# Side-chain changes in an antibody Fv modelled against NusB

The binder covers a largely helical surface of the transcription antitermination protein NusB from Pseudomonadota. This surface joins a helix near the N terminus to one near the C terminus and neighbouring loops, mixing charged and hydrophobic side chains. All structures and binding changes are computational predictions, unconfirmed by measurement.

Target sequence: MAEGQPHKRHWSRRLALQSLYQWQLAGHSADELLEQFSGDENWAKVDQDYFEELLRESINHARELTDILTTYVEGSATRVGPIEKAILLYAIYEMLYKHEIPKEVVISEAVILCKKFGSDGGYKLINAVLDQVPRKPLD

Starting antibody Fv: VH: EVQLVESGGGLVQPGGSLRLSCAASGFTIIKYDMHWVRQAPGKGLEWVAYINAMLRVSSYADSVKGRFTISADTSKNTAYLQMNSLRAEDTAVYYCARSTEEGLLPIGFAYWGQGTLVTVSS VL: DIQMTQSPSSLSASVGDRVTITCRASQSAYDELAWYQQKPGKAPKLLIYSASTLQSGVPSRFSGSGSGTDFTLTISSLQPEDFATYYCQQDLIHPYTFGQGTKVEIK

The two are predicted to dock like this:
């Protein structure tokens, strides 16, 4: 997180959520999604390089990230909705590859987005999954 | 032109039920977060619930959780608030509201209905 | 939950005065704050969203500032039609709580 600009990384994660949601449902490419949001009135609020990283890396690692997600929710009666999935994809990427971001920050930012865009109680799934994800890539 | 029209308010006894409707025109409700906000007589605004019909996501204020259910009928372009186990403190004008932008970038409530009064009294 | 506390609860001012209303959040709401105007018997009207962005059609005498926990609505030159109650609202997380309101009365 950049010093003195905690809101810019929140906006990066928020746009990553929106982009990964659209990618899941419509199959838009990372390039299409970056172009779409570069014209958004909120673009100046975004840490734009970080948004690009989250979007591209989440898509590039989507199989790995989805496999991890599936492992931690296997056997659960609760289905993972597209909002929670989009949050978990970028947040698992942060857990595995962004060691400079404290675990507590990764989790708290993901919970904020779930409490903004998700259903009641969805944050419990976010907590449960992210608390168990290791702080290093699976290799 | 965007319009929201609430209906279904009235007088109901404690423990009773009521269903409010929010008929929308000038936009398609499936594209936006739809909210209910209430205001007790002489009091401030209280957010009650929202639904995003496309995502099948909803959330409620603690004061109504378990008693109220928000829903949408996209074929009728109408949102609903089913209110069960009503209490005196649920007495309020209930407003339907829509977010400023569609999708996952909702910002503020730019559009409001004129409200429908619910009175819970013996 | 994020609690929103407005100050003052009411104020009296003359036409032409600069009016400032503050809103404090119990924890950071980042820049996810909206301001509404409500006149008696009417639905609220959105003035400001994202802490400082002026809603379309709102006169430029209204401005918003702040981030984190402290937010301010300013009316640079109060007009007779600005007699109303003003509410802040955080929309960072559910429930999207409102402040208790500030009633602005024209002297």
């Amino acid at each position: 997180m950049a010093e003195g600009q905690p809101h810019k990384r929140h906006w990066s994660r928020r746009l990553a959520l929106q982009s990964l949601y659209q990618w899941q449902l419509a199959g838009h490419s990372a390039d299409e999604l970056l172009e779409q949001f570069s014209g958004d009135e909120n673009w100046a609020k975004v840490d734009q390089d970080y948004f690009e990283e989250l979007l591209r890396e989440s898509i590039n690692h989507a199989r790995e990230l989805t496999d991890i997600l599936t492992t931690y929710v296997e056997g659960s009666a609760t289905r993972v909705g597209p909002i929670e999935k989009a949050i978990l994809l970028y947040a698992i990427y942060e857990m595995l590859y962004k060691h400079e971001i404290p675990k507590e920050v990764v989790i708290s930012e993901a919970v904020i987005l779930c409490k903004k865009f998700g259903s009641d109680g969805g944050y419990k799934l976010i907590n449960a999954v992210l608390d168990q994800v290791p702080r290093k890539p699976l290799d | 032109e965007v319009q929201l029209v609430e209906s279904g308010g009235g007088l109901v006894q404690p423990g009773g039920s009521l269903r409010l409707s929010c008929a929308a025109s000038g936009f398609t409700i499936i594209k936006y977060d739809m909210h209910w906000v209430r205001q007790a007589p002489g009091k401030g605004l209280e957010w009650v619930a929202y639904i995003n019909a496309m995502l099948r996501v909803s959330s409620y204020a603690d004061s109504v959780k378990g008693r109220f259910t928000i829903s949408a009928d996209t074929s009728k372009n109408t949102a609903y608030l089913q209110m069960n186990s009503l209490r005196a403190e649920d007495t309020a004008v209930y407003y339907c509201a829509r977010s400023t932008e569609e999708g996952l970038l909702p910002i503020g409530f730019a559009y409001w209905g004129q409200g429908t009064l619910v009175t819970v009294s013996s | 939950d994020i609690q929103m506390t407005q100050s003052p609860s009411s104020l009296s001012a003359s036409v032409g005065d600069r009016v400032t209303i503050t809103c404090r959040a119990s924890q950071s709401a980042y820049d996810e704050l909206a301001w509404y105007q409500q006149k008696p018997g009417k639905a609220p009207k959105l003035l400001i969203y994202s802490a400082s962005t002026l809603q379309s059609g709102v006169p430029s005498r209204f401005s918003g500032s702040g981030s984190g926990t402290d937010f301010t609505l300013t009316i640079s030159s109060l007009q007779p039609e600005d007699f109303a109650t003003y509410y802040c609202q955080q929309d960072l997380i559910h429930p999207y709580t409102f402040g208790q309101g500030t009633k602005v009365e024209i002297k």

Binder residues carry H: (heavy chain) or L: (light chain), and target residues have no prefix. Numbering is sequential along each chain. Each round modifies the running best, initially the starting design.

## Round 1: L:Y30R + L:Y49R

L:Tyr30, in CDR-L1, lies against His7, His10, Glu109 and Ile112 and hydrogen-bonds to Glu109. Framework residue L:Tyr49 grazes Glu41. If both arginines are introduced, binding is predicted to weaken.

They form salt bridges with Glu109 and Glu41, but position 30 loses His7 and Ile112. The charge pairs may not repay the lost ring packing. The starting design stays.

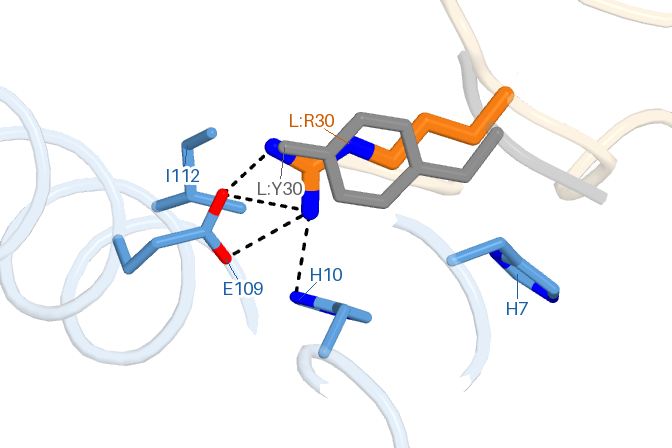
L:Y30R beside His7, His10, Glu109 and Ile112, with the old side chain gray, the new one orange and target residues blue. The close-ups each come from a single predicted structure, whose polar contacts are dashed; only those that persist from model to model count as bonds in the text.

## Round 2: H:L105N + L:I93Q

H:Leu105, in CDR-H3, only brushes a largely polar patch including Arg14, Gln18 and Asp40. L:Ile93, in CDR-L3, rests on Ile112 and Lys115. What follows from changing both is a predicted enhancement of binding.

H:Asn105 hydrogen-bonds to Glu41 and Asn42, while L:Gln93 keeps only Lys115. An amide plausibly suits the polar loop better than leucine, although neither change is tested alone. Both are carried forward.

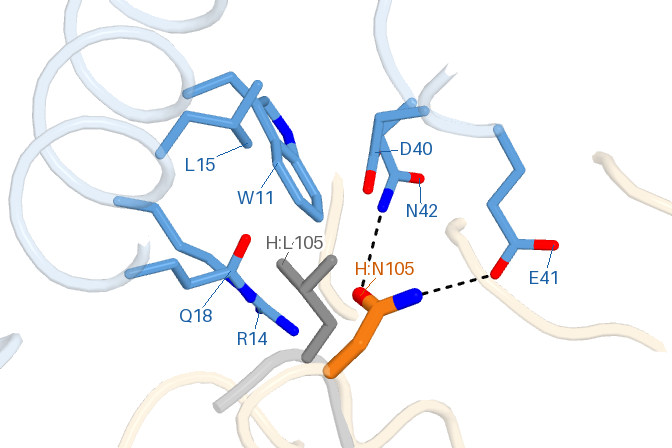
H:L105N among Arg14, Gln18, Asp40, Glu41 and Asn42.

## Round 3: L:Y30L + L:L92V

L:Tyr30 now contacts Pro6, His7, His10 and Glu109, and L:Leu92 leans on Ile112. If the binder takes on these smaller side chains, its engagement is expected to be severely impaired.

The model cannot place the variant reliably, so its contacts are unknown. Leucine lacks tyrosine's ring and hydroxyl, a possible cause. Neither change is kept.

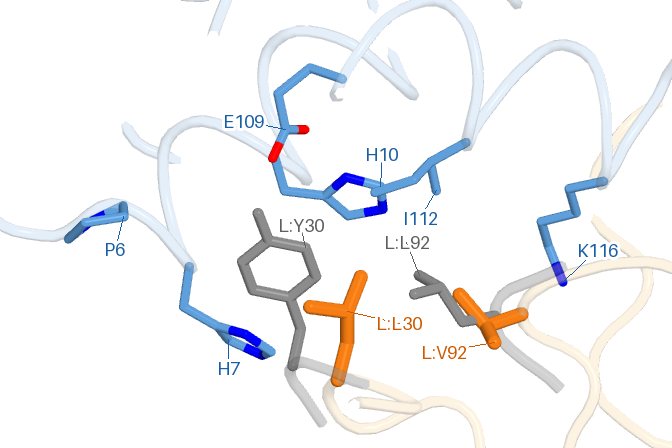
L:Y30L + L:L92V with Pro6, His7, His10, Glu109, Ile112 and Lys116.

## Round 4: H:Y50L + L:D31S

H:Tyr50, in CDR-H2, skims Lys116, Phe117 and Gly118. L:Asp31 hydrogen-bonds to Trp11 and pairs with Lys45. Compared with the running best, this variant shows a large loss of predicted affinity.

H:Leu50 makes no consistent contact, L:Ser31 merely brushes His7, and neighbouring L:Glu32 loses its bonds to His10 and Lys116. Removing the carboxylate may loosen CDR-L1's hold on this basic patch. The pair is dropped.

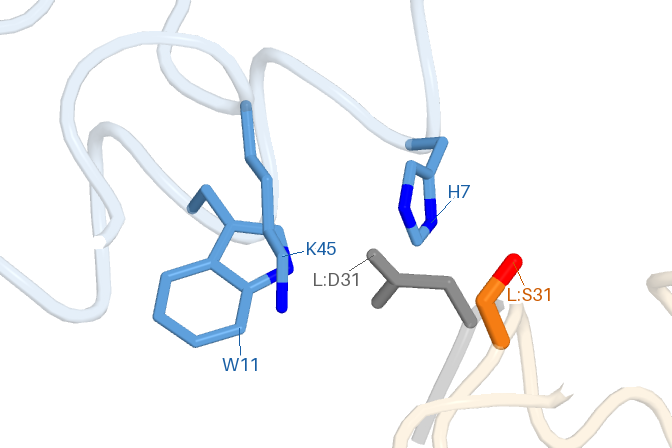
L:D31S near His7, Trp11 and Lys45.

## Round 5: L:Y30G + L:Q93I

Glycine replaces the L:Tyr30 ring that spans Pro6, His7, His10 and Glu109, and L:Gln93, against Lys115, reverts to isoleucine. The computed outcome for binding is a steep decline.

No dependable binding geometry emerges. Isoleucine was accommodated in the starting design, so suspicion falls on the missing tyrosine. The running best stands.

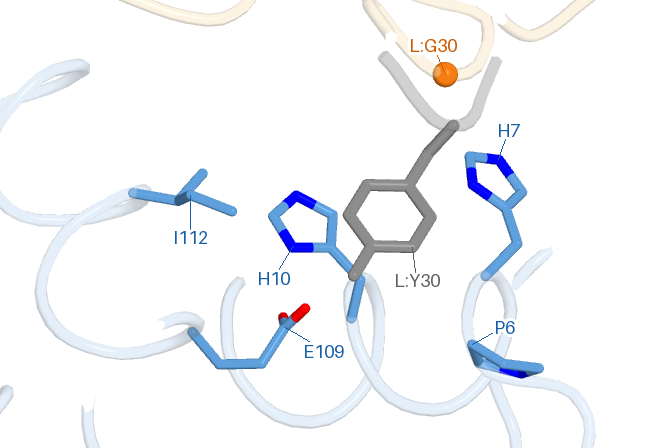
L:Y30G with Pro6, His7, His10, Glu109 and Ile112.

## Round 6: H:P106A + L:Q93I

H:Pro106 touches Phe117 and bonds to Arg14 through its backbone, while L:Gln93 contacts Lys115. This variant's predicted binding parallels the running best.

H:Ala106 loses Phe117 but keeps the backbone bond, and L:Ile93 regains Ile112. Tolerance of isoleucine here points further toward glycine as the problem in round 5. Neither change is adopted.

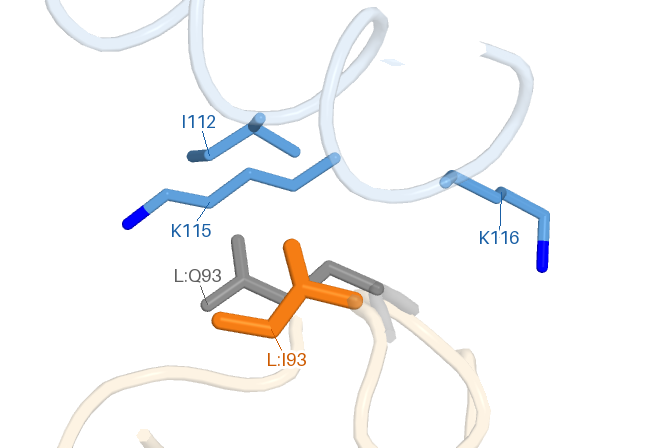
L:Q93I beside Ile112, Lys115 and Lys116.

## Round 7: L:L92Q + L:Y96D

In CDR-L3, L:Leu92 contacts Ile112 and L:Tyr96 hydrogen-bonds to Lys116. If glutamine and aspartate are introduced, binding is expected to weaken greatly.

The modelled complex is too uncertain to interpret. Glutamine may suit Ile112 poorly, and aspartate may be too short to reach Lys116, but the effects cannot be separated. Both are discarded.

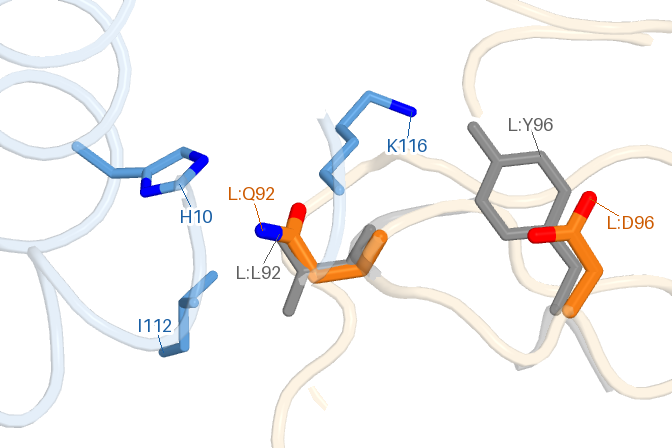
L:L92Q + L:Y96D near His10, Ile112 and Lys116.

## Round 8: H:S59H + H:N105H

H:Ser59 hydrogen-bonds to Asp120, and H:Asn105 to Glu41 and Asn42. Both become histidine, with no net effect predicted on binding.

H:His59 lies against Asp120 and bonds to the Gly118 backbone, while H:His105 switches to Gln18. New hydrogen bonds apparently replace the old ones. The running best is unchanged.

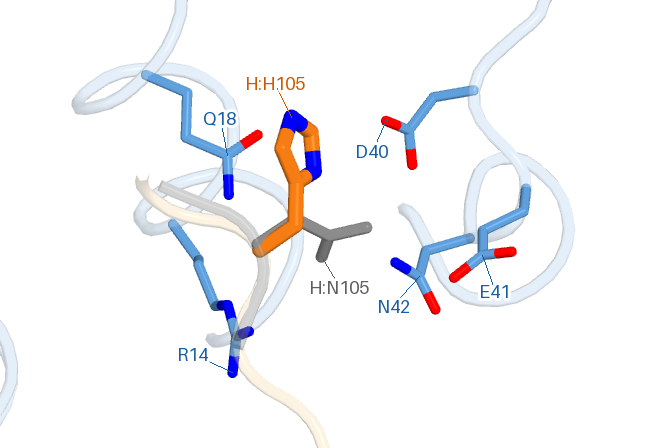
H:N105H among Arg14, Gln18, Asp40, Glu41 and Asn42.

## Round 9: H:S59D + H:L104Y

H:Ser59 bonds to Asp120. H:Leu104 nestles among Gln18, Tyr21, Ile83 and Phe117, with a backbone bond to Gln18. If the binder takes on these changes, its engagement is predicted to be strongly impaired.

H:Asp59 puts negative charge beside Asp120, and H:Tyr104 retains only Gln18. Repulsion and a poor fit in the hydrophobic pocket could each contribute. Neither change is retained.

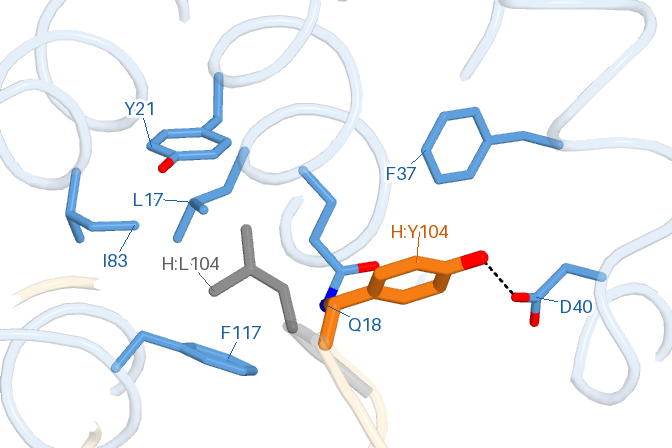
H:L104Y with Leu17, Gln18, Tyr21, Ile83 and Phe117.

## Round 10: H:P106G + L:S50Y

H:Pro106 engages Arg14 and Phe117, and L:Ser50, in CDR-L2, hydrogen-bonds to Lys45. Relative to the running best, the variant shows essentially no change in modelled affinity.

H:Gly106 only grazes Arg14, whereas L:Tyr50 lies against Trp11 and bonds to Arg14. Gains may offset losses, and proline again appears replaceable. The pair is not taken forward.

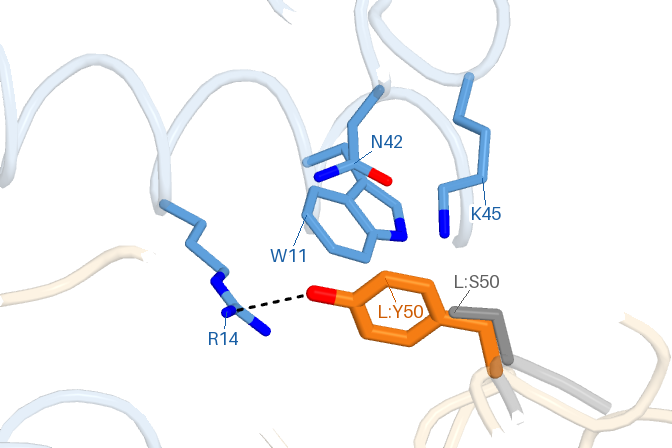
L:S50Y near Trp11, Arg14, Asn42 and Lys45.

## Round 11: H:I107E + L:E32S

H:Ile107 sits loosely by Arg14, Glu41 and Asn42. L:Glu32 contacts His10 and Trp11 and forms salt bridges with Arg14 and Lys116. With both changed, the computed outcome for binding is little change.

L:Ser32 has no lasting contact, but H:Glu107 pairs with Arg14. One carboxylate may be standing in for the other. The running best remains.

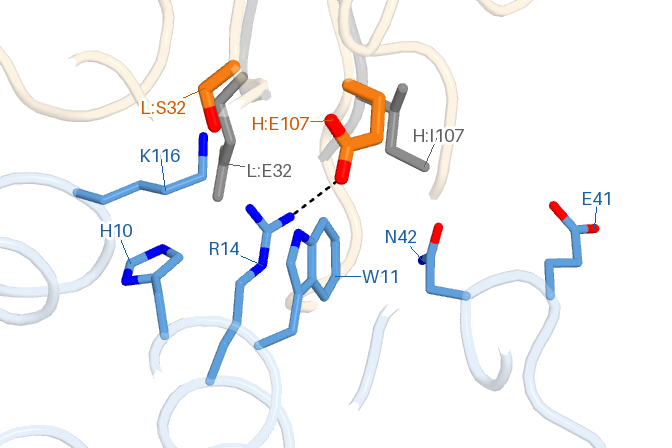
L:E32S + H:I107E around His10, Trp11, Arg14, Glu41 and Lys116.

## Round 12: H:Y50L + H:R56Q

Both CDR-H2 residues make marginal contact, H:Tyr50 with Lys116 through Gly118 and H:Arg56 with Ser119. The variant's predicted binding roughly matches the running best.

H:Leu50 again finds no stable partner, and H:Gln56 stays peripheral. Since H:Y50L is tolerated here, L:D31S is the likelier cause of the loss in round 4. Neither change is kept.

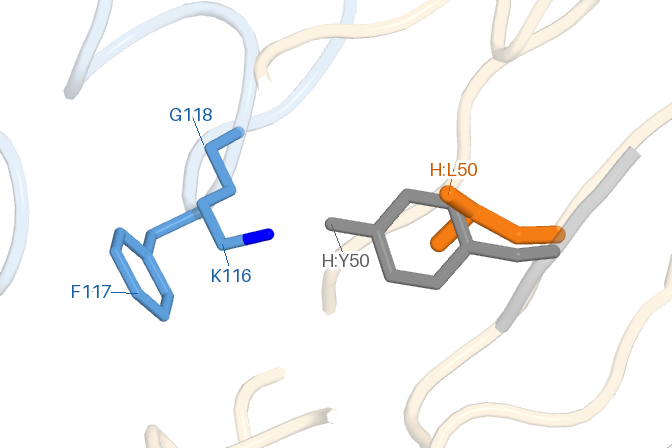
H:Y50L beside Lys116, Phe117 and Gly118.

## Round 13: H:E101A + L:L92V

H:Glu101 sits against the like-charged Glu41, and L:Leu92 against Ile112. If alanine and valine are introduced, binding is expected to stay about the same.

Both smaller residues make only glancing contact, while L:Tyr30 picks up Ile112. Relieving the repulsion brings no evident net gain, and tolerance of valine implicates L:Y30L in round 3. The running best holds.

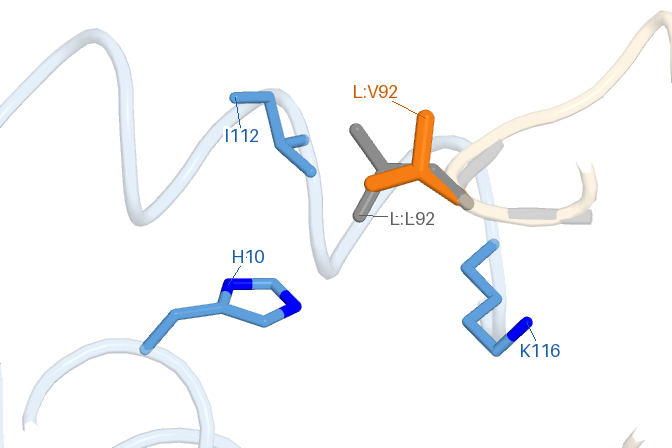
L:L92V near His10, Ile112 and Lys116.

## Round 14: H:S59D + L:L92F

Aspartate replaces H:Ser59, a partner of Asp120, and phenylalanine replaces L:Leu92, next to Ile112. What follows for binding is a severe predicted impairment.

The variant's placement is unreliable. Charge repulsion at Asp120 would fit round 9 and the tolerance of histidine, but phenylalanine may also crowd its site. Both are set aside.

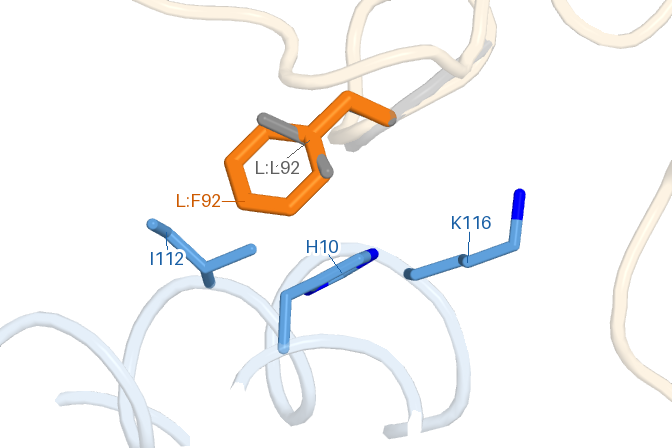
L:L92F laid onto the earlier design's pose, with His10, Ile112 and Lys116.

## Round 15: H:L104F + L:E32N

H:Leu104 occupies the pocket by Tyr21, Ile83 and Phe117, and L:Glu32 bridges Arg14 and Lys116. If the binder takes on both changes, modelling indicates greatly impaired engagement.

H:Phe104 keeps the pocket contacts but loses the backbone bond to Gln18, and L:Asn32 holds only a hydrogen bond to Arg14. Unlike in round 11, no new carboxylate compensates, though the bulkier ring may share responsibility. The pair is dropped.

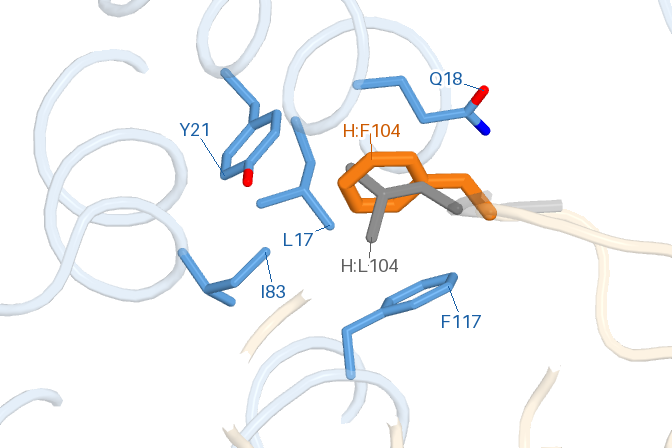
H:L104F among Leu17, Gln18, Tyr21, Ile83 and Phe117.

## Round 16: L:Y30W + L:D31G

L:Tyr30 lies on the N-terminal helix and bonds to Glu109, while L:Asp31 engages Trp11 and Lys45. Against the running best, this variant shows a major loss of predicted affinity.

No trustworthy arrangement is found. Tryptophan is aromatic but larger and lacks the hydroxyl, and glycine removes the carboxylate, so either could be responsible. Neither is adopted.

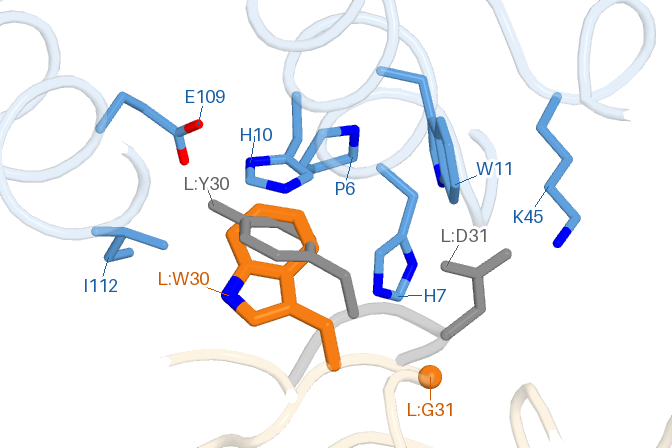
L:Y30W + L:D31G with His7, His10, Trp11, Lys45 and Glu109.

## Round 17: H:V57T + H:I107E

H:Val57 rests on Gly118 and Ser119, and H:Ile107 lightly contacts Arg14, Glu41 and Asn42. With threonine and glutamate in their places, the computed outcome for binding is an improvement.

H:Glu107 pairs with Arg14, this time with L:Glu32 still present. H:Thr57 contacts Gly118, and nearby H:Tyr50 and H:Ser58 regain hydrogen bonds to Phe117 and Ser119. Either the added salt bridge or a better-seated CDR-H2 could explain the gain. Both changes are carried forward.

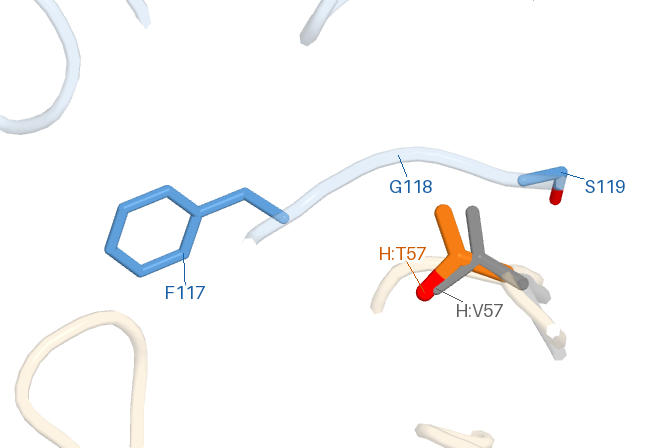
H:V57T beside Phe117, Gly118 and Ser119.

## The resulting design

The overall best carries H:V57T + H:L105N + H:I107E + L:I93Q. Its interface is modelled with confidence, and its predicted binding is far better than that of the starting design.

Final sequence: VH: EVQLVESGGGLVQPGGSLRLSCAASGFTIIKYDMHWVRQAPGKGLEWVAYINAMLRTSSYADSVKGRFTISADTSKNTAYLQMNSLRAEDTAVYYCARSTEEGLNPEGFAYWGQGTLVTVSS VL: DIQMTQSPSSLSASVGDRVTITCRASQSAYDELAWYQQKPGKAPKLLIYSASTLQSGVPSRFSGSGSGTDFTLTISSLQPEDFATYYCQQDLQHPYTFGQGTKVEIK

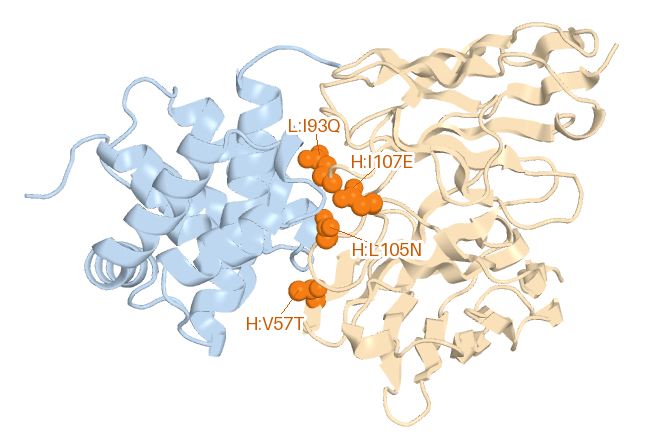
The whole final complex, with the target pale blue, the binder pale orange and side chains differing from the start as orange spheres.

## What NusB wants from a binder

Because changes came in pairs, individual preferences are inferences. The predictions favor tyrosine at L:30, covering Pro6, His7 and His10 while bonding to Glu109. Every variant replacing it fares worse. They also favor carboxylates facing the basic patch: L:Asp31 at Lys45, L:Glu32 at Arg14 and Lys116, and H:Glu107 at Arg14.

Hydrophobic sites appear to prefer moderate aliphatic side chains, with H:Leu104 among Leu17, Tyr21, Ile83 and Phe117, and leucine or valine at L:92 near Ile112. Uncharged polar residues suit H:105, by Gln18 and the Glu41–Asn42 loop, and H:59, by Asp120. Backbone hydrogen bonds from H:Ser58 and H:Tyr60 to Asp120, and from L:Asp91 and L:His94 to Lys116 and Lys115 respectively, complete the interface, although those positions are untested.

The predictions argue against acid at H:59, aromatic rings at H:104 or L:92, combining L:L92Q with L:Y96D, and removing CDR-L1 carboxylates without compensation. H:50, H:56, H:101, H:106 and L:93 appear more permissive.